Target, the bacterial ribonuclease VapC: MVLVDTSVWIRFLANRAPFARQLDELLGQGEVCGHDFVMGELLIGDKGGRKQLLADYALMRQAPVVSHREVVEFVRQRRLHGRGIGWIDTHLLASALVSHIKLWTADPRLGEVARDLGIDYE

Starting antibody Fv, with heavy (HC) and light (LC) chains each numbered sequentially: VH: EVQLVQSGAEVKKPGSSVKVSCKASGGFLSRSLISWVRQAPGQGLEWMGVINTLYGIANYAQKFQGRVTITADESTSTAYMELSSLRSEDTAVYYCARDENLGWSYRSWGQGTLVTVSS VL: NFMLTQPHSVSESPGKTVTISCTRSSGNKLGPYVQWYQQRPGSAPTTVIYEKNKRASGVPDRFSGSIDSSSNSASLTISGLKTEDEADYYCQSYDNKNKPLVFGGGTKLTVL

The predicted pose of the binder on its target:
């Protein structure tokens, strides 16, 4: 089971290799995990043409959303502040950790943090 | 665990429609996957479709596409399945099943609703 | 669409161990998470195993689940069989692409 970041989804939608093929394989195996905040980012960035994607996304297995307080504690404890990642990124890291799954991102800075936490997906 | 209570048994004529209800008692349906699954006499479980109750987004098995409609009413904590153009082979027990975690792991099942289609 | 294949029936004596298989059709890999449901005659299904190997509330620890990627199959194992375990057992998995939820054909367990 892999939690897939918005950056990978965007590259998949643009049919960019290797993301298009690799994500398609994971989807066929039922190994993709969704997240409410990734769905929100895909929604806000929709310029028309994502209606079916968002409908399919809403039916995927979802990682639990970690509470704001717990994510604040997580950021402080693991010293994730000042590393060039956003607030949604910290939620994805927390959700992947509590679910014992990997996080796949195309963002180099988030990838570095995921690697340091031992939860990066190639 | 949320308890699911379904509407009572129904006898229908071919060509008519049936609407089965599934009420969550001791809880509510928000952020749930509700699937409808049927079982013809002596047969196995057959998935009909699902609704995500947070977004009101439904998906149906290809076999039932165009004949089934799944809806949810959060104000009454009730999901519905409507099957139209009934045939004798639609005679079955219809179950609802709920997953609060969106994990496709149904830990709550309704008691079932027998729908008999006869002329 | 994909299919999940189960043996039609299995039988074993009280106190023994039985394993029920669930194999995904060729061409597609079985996902890491499989659910198992128990259905006694005249009753609604109940969940016994979820997310591969987690027992539902109130399910005895003699019930266990596993996945074998090399055979593309899942297994429900029941040790210390009791007559009350006599039921139909269904596996279930999902696919993110087309048909999110698929049931196996079911296995009738007889305890002799």
């Amino acid at each position: 089971m892999v939690l897939v970041d918005t950056s990978v989804w965007i590259r998949f939608l643009a049919n960019r290799a290797p993301f298009a093929r690799q994500l398609d394989e994971l989807l066929g195996q039922g190994e993709v995990c969704g997240h409410d905040f990734v769905m929100g980012e895909l929604l806000i960035g929709d310029k028309g043409g994502r209606k079916q994607l968002l409908a399919d996304y809403a039916l995927m297995r979802q990682a639990p959303v970690v509470s704001h307080r717990e994510v604040v504690e997580f950021v402080r404890q693991r010293r994730l502040h000042g590393r060039g990642i956003g607030w949604i990124d910290t939620h994805l890291l927390a959700s992947a950790l509590v679910s014992h799954i990997k996080l796949w991102t195309a963002d180099p800075r988030l990838g570095e943090v995921a690697r340091d936490l031992g939860i990066d997906y190639e | 665990e949320v308890q699911l209570v379904q509407s009572g048994a129904e006898v229908k004529k071919p060509g008519s429609s049936v609407k089965v209800s599934c009420k969550a008692s001791g809880g509510f349906l928000s952020r749930s996957l509700i699937s409808w699954v049927r079982q013809a006499p002596g047969q196995g479980l057959e998935w009909m479709g699902v609704i995500n109750t947070l977004y009101g987004i439904a998906n149906y098995a290809q076999k039932f596409q165009g004949r089934v409609t799944i809806t949810a009413d959060e104000s009454t904590s009730t999901a519905y399945m409507e099957l139209s153009s009934l045939r004798s082979e639609d005679t079955a027990v219809y179950y609802c099943a709920r997953d609060e975690n969106l994990g496709w792991s149904y830990r709550s099942w309704g008691q079932g609703t027998l729908v008999t289609v006869s002329s | 669409n994909f299919m999940l294949t189960q043996p039609h029936s299995v039988s074993e004596s009280p106190g023994k161990t039985v394993t029920i298989s669930c194999t995904r059709s060729s061409g597609n890999k079985l996902g890491p998470y499989v659910q198992w449901y128990q259905q006694r005659p005249g009753s609604a299904p109940t969940t016994v195993i979820y997310e591969k190997n987690k027992r539902a509330s109130g399910v005895p620890d003699r019930f266990s689940g596993s996945i074998d990627s090399s055979s593309n199959s899942a297994s429900l194992t029941i040790s210390g069989l009791k007559t009350e375990d006599e039921a139909d057992y269904y596996c279930q998995s999902y696919d993110n692409k087309n048909k999110p939820l698929v049931f196996g054909g079911g296995t009738k367990l007889t305890v002799l």

Nothing here was measured in an experiment; both the structures and the effects on binding are computed predictions.

## LC Glu51→Gln

LC Glu51 forms a salt bridge with the target's Arg61. What happens when glutamine keeps the shape but removes the charge?

Predicted binding is about the same, and the starting design remains the parent, the best so far and the basis for the next replacement. Gln51 has no lasting contact with the target, which suggests that the bridge adds little overall.

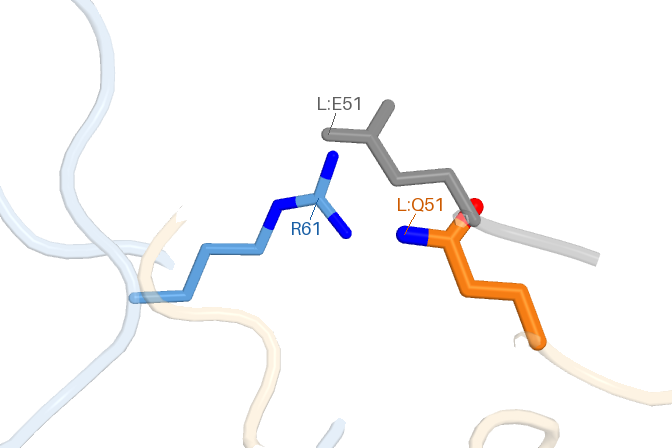
LC Glu51→Gln near the target's Arg61, with the old side chain gray, the new one orange and target residues blue. Only one of the repeated predictions is pictured each time, with dashes for its possible hydrogen bonds; the discussion ignores those that don't recur across predictions.

## LC Tyr33→Phe

LC Tyr33 rests against the target's Met1 and Arg61. Does it matter if phenylalanine takes its place, removing the hydroxyl?

The design comes out level in the prediction, so tyrosine stays. Phe33 meets the same residues, and the ring probably does the work.

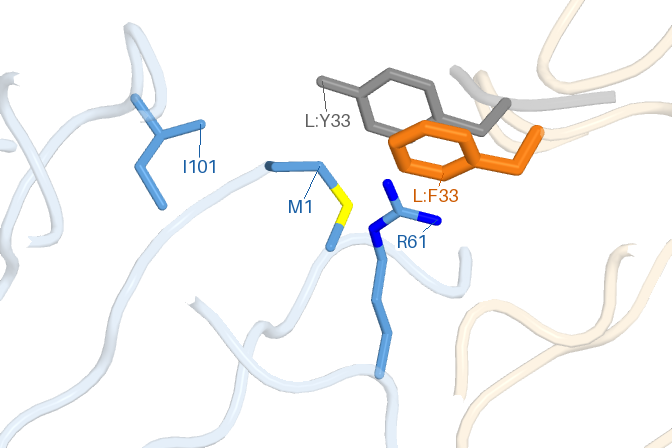
LC Tyr33→Phe with the target's Met1, Arg61 and Ile101.

## LC Gly31→Lys

In CDR-L1, LC Gly31 only grazes the target's Gln29. What does a long, positive lysine do here?

It is predicted to improve binding and joins the parent. Lys31 hydrogen-bonds to the target's Gln29 backbone and lies against Gly30. This seems to outweigh the contacts that LC Arg24, Lys29 and Pro32 lose with the target's Gly28, Gln29 and Glu31, respectively.

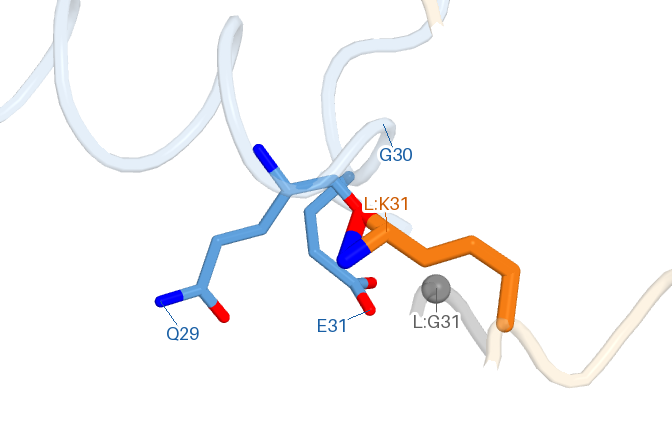
LC Gly31→Lys beside the target's Gln29, Gly30 and Glu31.

## HC Gly103→Gln

HC Gly103, in CDR-H3, hydrogen-bonds through its backbone to the target's Arg61. How does a glutamine fare in its place?

The result is a predicted gain, and this design becomes the parent. Gln103 keeps the backbone bond, while its side chain lies along the target's Arg61 and hydrogen-bonds to it and to the Gln62 backbone. Adding contacts while preserving the existing one is the likely benefit.

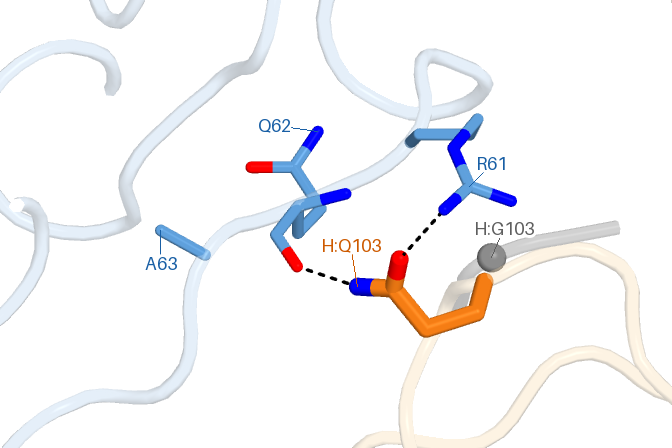
HC Gly103→Gln with the target's Arg61, Gln62 and Ala63.

## LC Tyr94→Glu

LC Tyr94, in CDR-L3, also lies against the target's Arg61. What if glutamate offers that arginine a negative charge instead of a ring?

The design is expected to be a much weaker binder and is dropped. Glu94 does form a salt bridge with Arg61, but this apparently cannot make up for the ring's broad surface and the cost of drawing a carboxylate out of water.

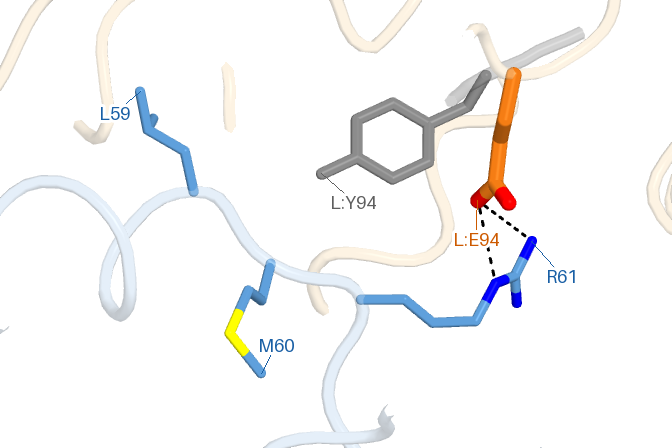
LC Tyr94→Glu with the target's Leu59, Met60 and Arg61.

## HC Leu54→Val, HC Leu102→Gln, LC Tyr94→Val

HC Leu54 brushes the target's Asp36, HC Leu102 sits against its Gln62 with their backbones hydrogen-bonded, and LC Tyr94 leans on its Arg61. What comes of replacing them with valine, glutamine and valine, respectively?

Together they are predicted to impair binding, and none is kept. Gln102 retains the Gln62 contacts and adds hydrogen bonds to the target's backbone at Ala58 and Met60, but neither valine stays in touch with the target. The missing ring is a plausible cause, though the replacements cannot be judged separately.

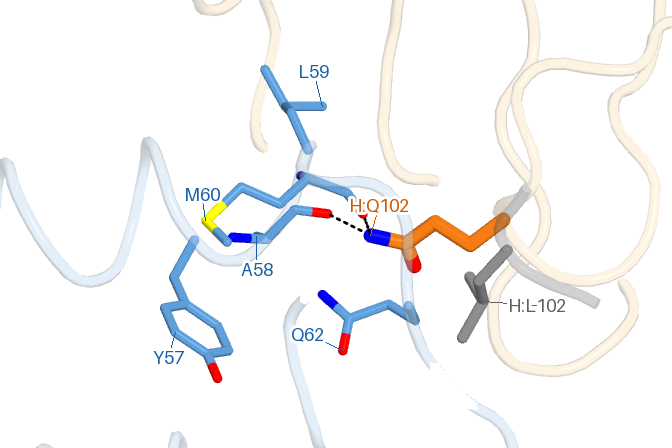
HC Leu102→Gln with the target's Tyr57, Ala58, Leu59, Met60 and Gln62.

## HC Val50→Tyr

HC Val50, in CDR-H2, nestles against the target's Leu59. How does the interface respond to a tyrosine?

The predicted loss is large, so valine stays. Tyr50 hydrogen-bonds to the target's Gln52 and Asp56 and presses on Asp56, but the antibody now sits differently. The ring probably does not fit the original arrangement.

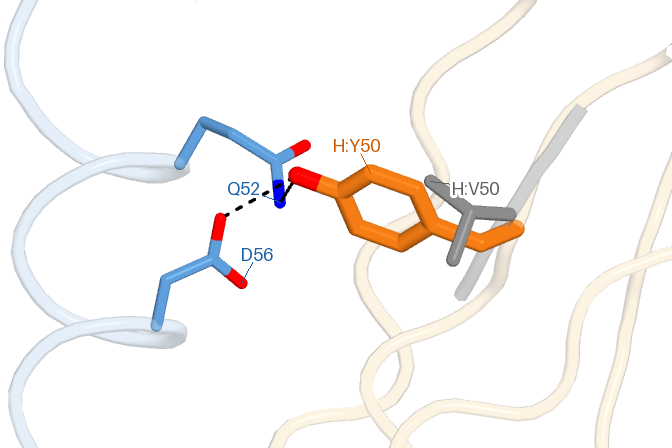
HC Val50→Tyr with the target's Gln52 and Asp56, the old binder overlaid on the new pose.

## HC Ala58→Val

HC Ala58 makes only glancing contact with the target's Leu59. Does the larger valine change anything?

Expected affinity hardly moves, and the parent keeps alanine. Valine's contact is just as faint, so this position seems poorly placed to use extra bulk.

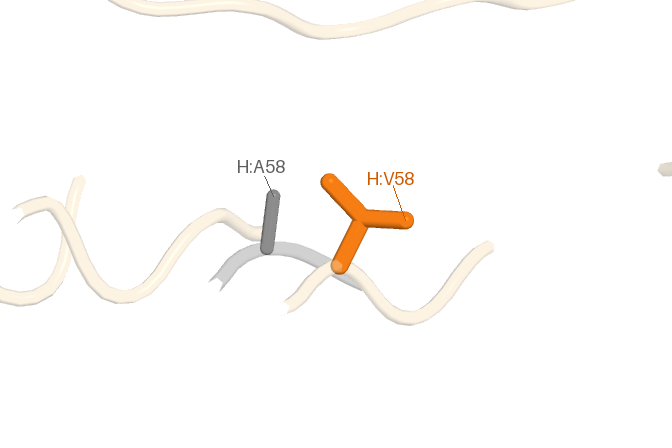
HC Ala58→Val, with no target residue near enough to draw.

## HC Asn52→Ser

HC Asn52 hydrogen-bonds to the backbone of the target's Ala58. What happens with serine, also polar but shorter?

It is expected to reduce affinity, and asparagine is retained. Ser52 merely skims the target's Ala58 and Leu59, presumably lacking the reach for the bond. Elsewhere, HC Tyr55 gains a hydrogen bond to the target's Asp36, and LC Lys97 gains a salt bridge to its Asp24 and contact with its Leu27, but these evidently do not compensate.

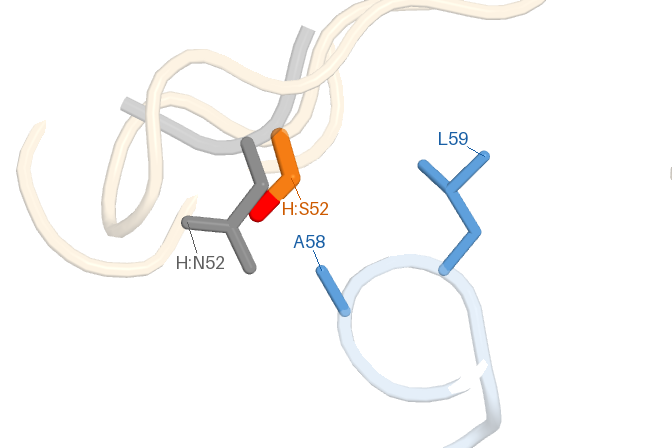
HC Asn52→Ser near the target's Ala58 and Leu59.

## LC Tyr94→Trp

Return to LC Tyr94, against the target's Arg61. What does tryptophan's larger aromatic surface bring?

This design comes out far behind in the prediction, leaving the parent unchanged. Trp94 still lies against Arg61, so that contact does not explain the loss. The double ring may simply fit the space poorly.

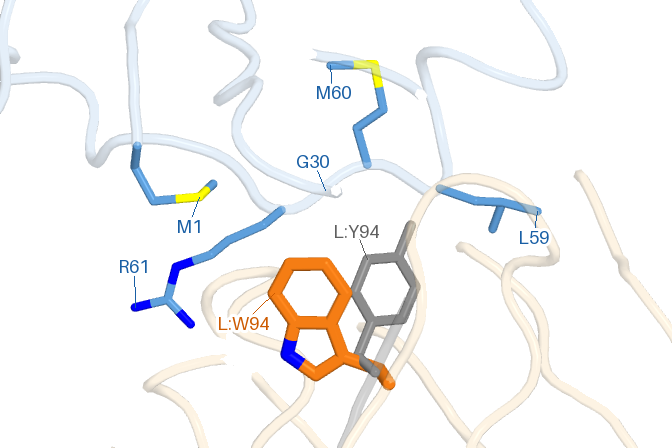
LC Tyr94→Trp among the target's Met1, Gly30, Leu59, Met60 and Arg61.

## HC Asn59→Ile

The polar HC Asn59 rests on the target's hydrophobic Leu59. How does nonpolar isoleucine compare?

It brings a predicted loss and is set aside. Ile59 still touches Leu59, but HC Ile57 loses contact with the target's Ala58. The branched side chain may disturb its neighbor's fit.

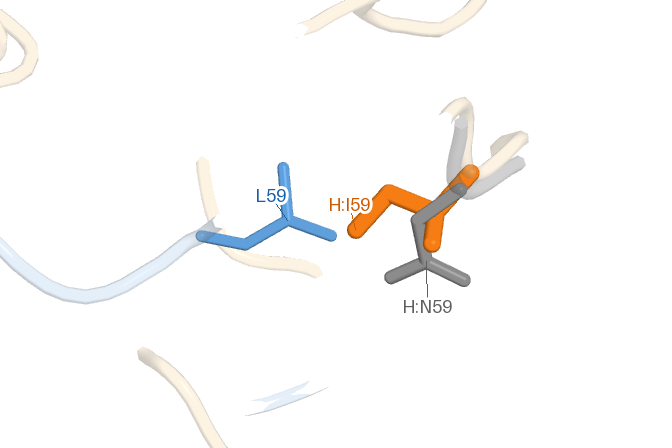
HC Asn59→Ile beside the target's Leu59.

## HC Leu102→Arg

HC Leu102 lies against the target's Gln62 and pairs with its backbone. What follows from putting arginine here?

The design comes out ahead in the prediction and becomes the parent. Arg102 preserves the Gln62 contacts and reaches the target's Asp36 to form a salt bridge, although HC Gln103 gives up a side-chain hydrogen bond to the target's Arg61. This charge pair probably helps because, unlike that of LC Glu94, it leaves the position's original packing in place.

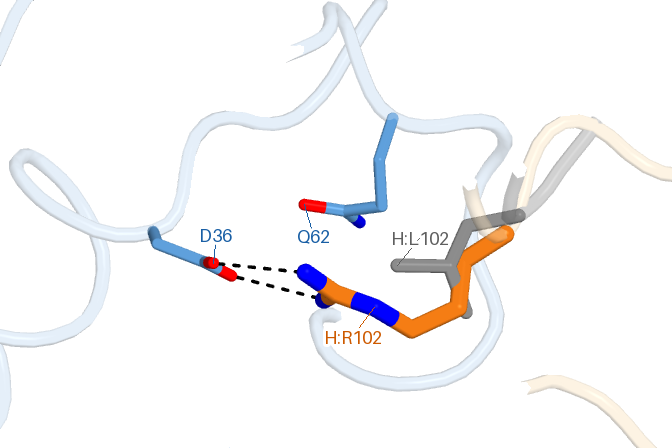
HC Leu102→Arg with the target's Asp36 and Gln62.

## HC Ala58→Thr, Gln103→Phe, Trp104→Gly

HC Ala58 grazes the target's Leu59, and HC Gln103 holds its Arg61 and Gln62. HC Trp104 lies across the target's Leu59 and Arg61 and hydrogen-bonds to the Leu59 backbone. What if they become threonine, phenylalanine and glycine, respectively?

The combination is predicted to impair binding greatly and is discarded. Thr58 still only grazes Leu59, while Phe103 and Gly104 make no stable contact. The antibody shifts, separating HC Tyr55, Asn59 and Arg102 from the target's Ala58, Leu59 and Asp36, respectively. The CDR-H3 replacements are the likelier causes, but this design cannot divide the blame.

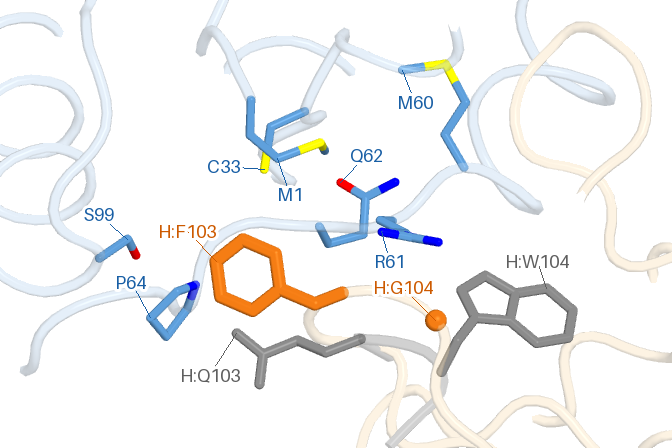
HC Gln103→Phe and Trp104→Gly with the target's Met1, Cys33, Met60, Arg61, Gln62, Pro64 and Ser99.

## HC Gly56→Asp, HC Ile57→Val, LC Ala56→Pro

HC Ile57 sits on a target helix at Ala55, Ala58 and Leu59, while HC Gly56 and LC Ala56 have no persistent contact. What is the effect of trimming the isoleucine to valine, with the glycine becoming aspartate and the alanine proline?

The set is expected to enhance affinity, and all three enter the parent. Val57 touches the same residues, and the other two still do not engage the target, so the contacts offer no explanation. Altered loop shape or stiffness is possible, but no single replacement can be credited.

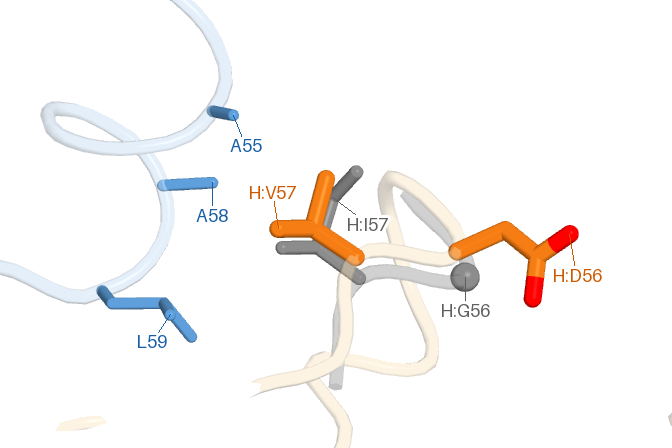
HC Ile57→Val and Gly56→Asp with the target's Ala55, Ala58 and Leu59.

## HC Ile34→Val

HC Ile34, in CDR-H1, has no regular contact with the target. Does shortening it to valine matter?

The prediction is essentially unchanged, and isoleucine stays. Valine does not engage the target either, and the antibody seems to tolerate the smaller side chain.

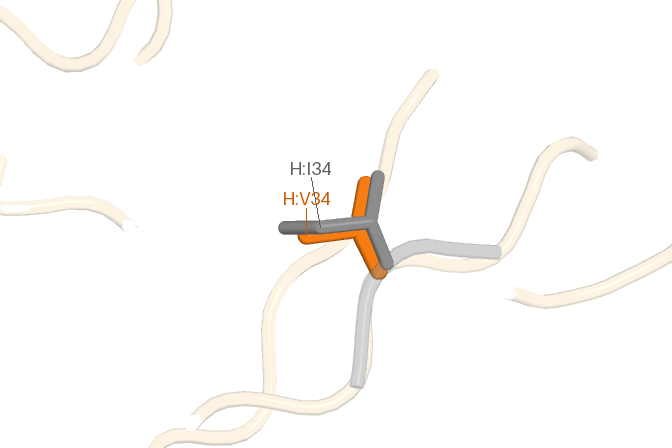
HC Ile34→Val, with no target residue close enough to show.

## HC Trp104→Gly

HC Trp104 spans the target's Leu59 and Arg61 and bonds to the Leu59 backbone. What happens when it alone becomes glycine?

A large predicted loss follows, so tryptophan remains. Gly104 loses hold of the target and the antibody shifts. HC Gln103 loses its packing with the target's Arg61 and its bond to Gln62, and LC Lys97 leaves the target's Asp56. New contacts by HC Val50 and LC Asn96 do not make up the difference. The tryptophan appears to anchor the arrangement, and its removal could account for the earlier loss in combination.

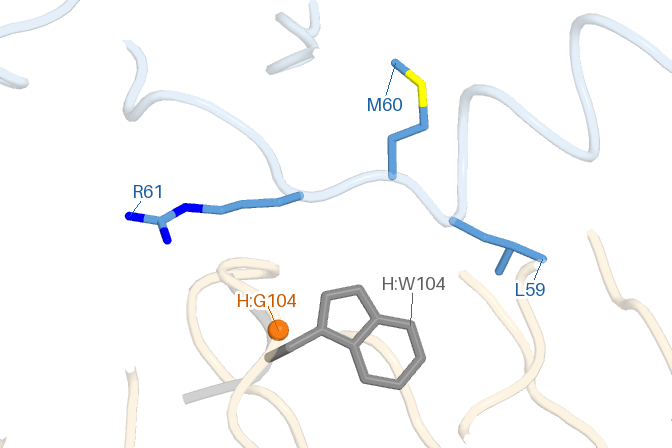
HC Trp104→Gly with the target's Leu59, Met60 and Arg61.

## LC Tyr94→Phe

LC Tyr94 still rests on the target's Arg61. How does phenylalanine, the same ring without the hydroxyl, perform?

It is about even with the parent in the prediction, and tyrosine is kept. Phe94 maintains the Arg61 contact. Given the losses with glutamate, tryptophan and the design containing valine, a single six-membered ring seems to be what fits.

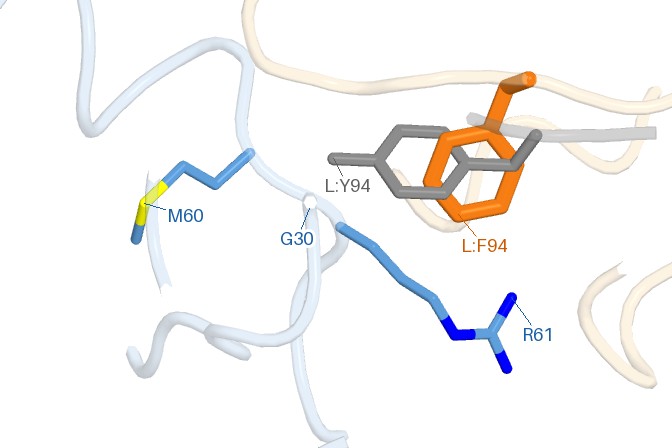
LC Tyr94→Phe with the target's Gly30, Met60 and Arg61.

## What VapC asks of a binder

The best design overall is: VH: EVQLVQSGAEVKKPGSSVKVSCKASGGFLSRSLISWVRQAPGQGLEWMGVINTLYDVANYAQKFQGRVTITADESTSTAYMELSSLRSEDTAVYYCARDENRQWSYRSWGQGTLVTVSS VL: NFMLTQPHSVSESPGKTVTISCTRSSGNKLKPYVQWYQQRPGSAPTTVIYEKNKRPSGVPDRFSGSIDSSSNSASLTISGLKTEDEADYYCQSYDNKNKPLVFGGGTKLTVL

It carries HC Gly56→Asp, Ile57→Val, Leu102→Arg and Gly103→Gln, with LC Gly31→Lys and Ala56→Pro, and is expected to be a much stronger binder than the start.

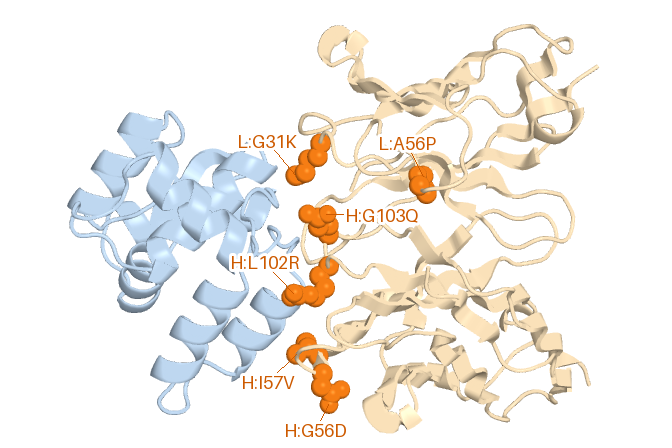
The whole final complex, with the target pale blue, the binder pale orange and side chains that differ from the start as orange spheres.

The predictions favor a binder centered on the target's stretch from Ala58 to Gln62. Aromatic rings surround its Arg61: tryptophan at HC 104, and tyrosine or phenylalanine at LC 33 and LC 94. Polar side chains long enough to reach the target's backbone are favored, as with HC Asn52, HC Gln103 and LC Lys31. Positive charges suit its acidic residues, with HC Arg102 meeting Asp36 and, in the final model, LC Lys31 meeting Glu31. HC Val57 and Asn59 cover the helix around the target's Leu59.

The predictions argue against removing the HC Trp104 side chain, shortening HC Asn52, or placing tyrosine at HC 50, isoleucine at HC 59, or glutamate or tryptophan at LC 94. They tend to favor new hydrogen bonds and salt bridges when the aromatic packing and the antibody's orientation are preserved.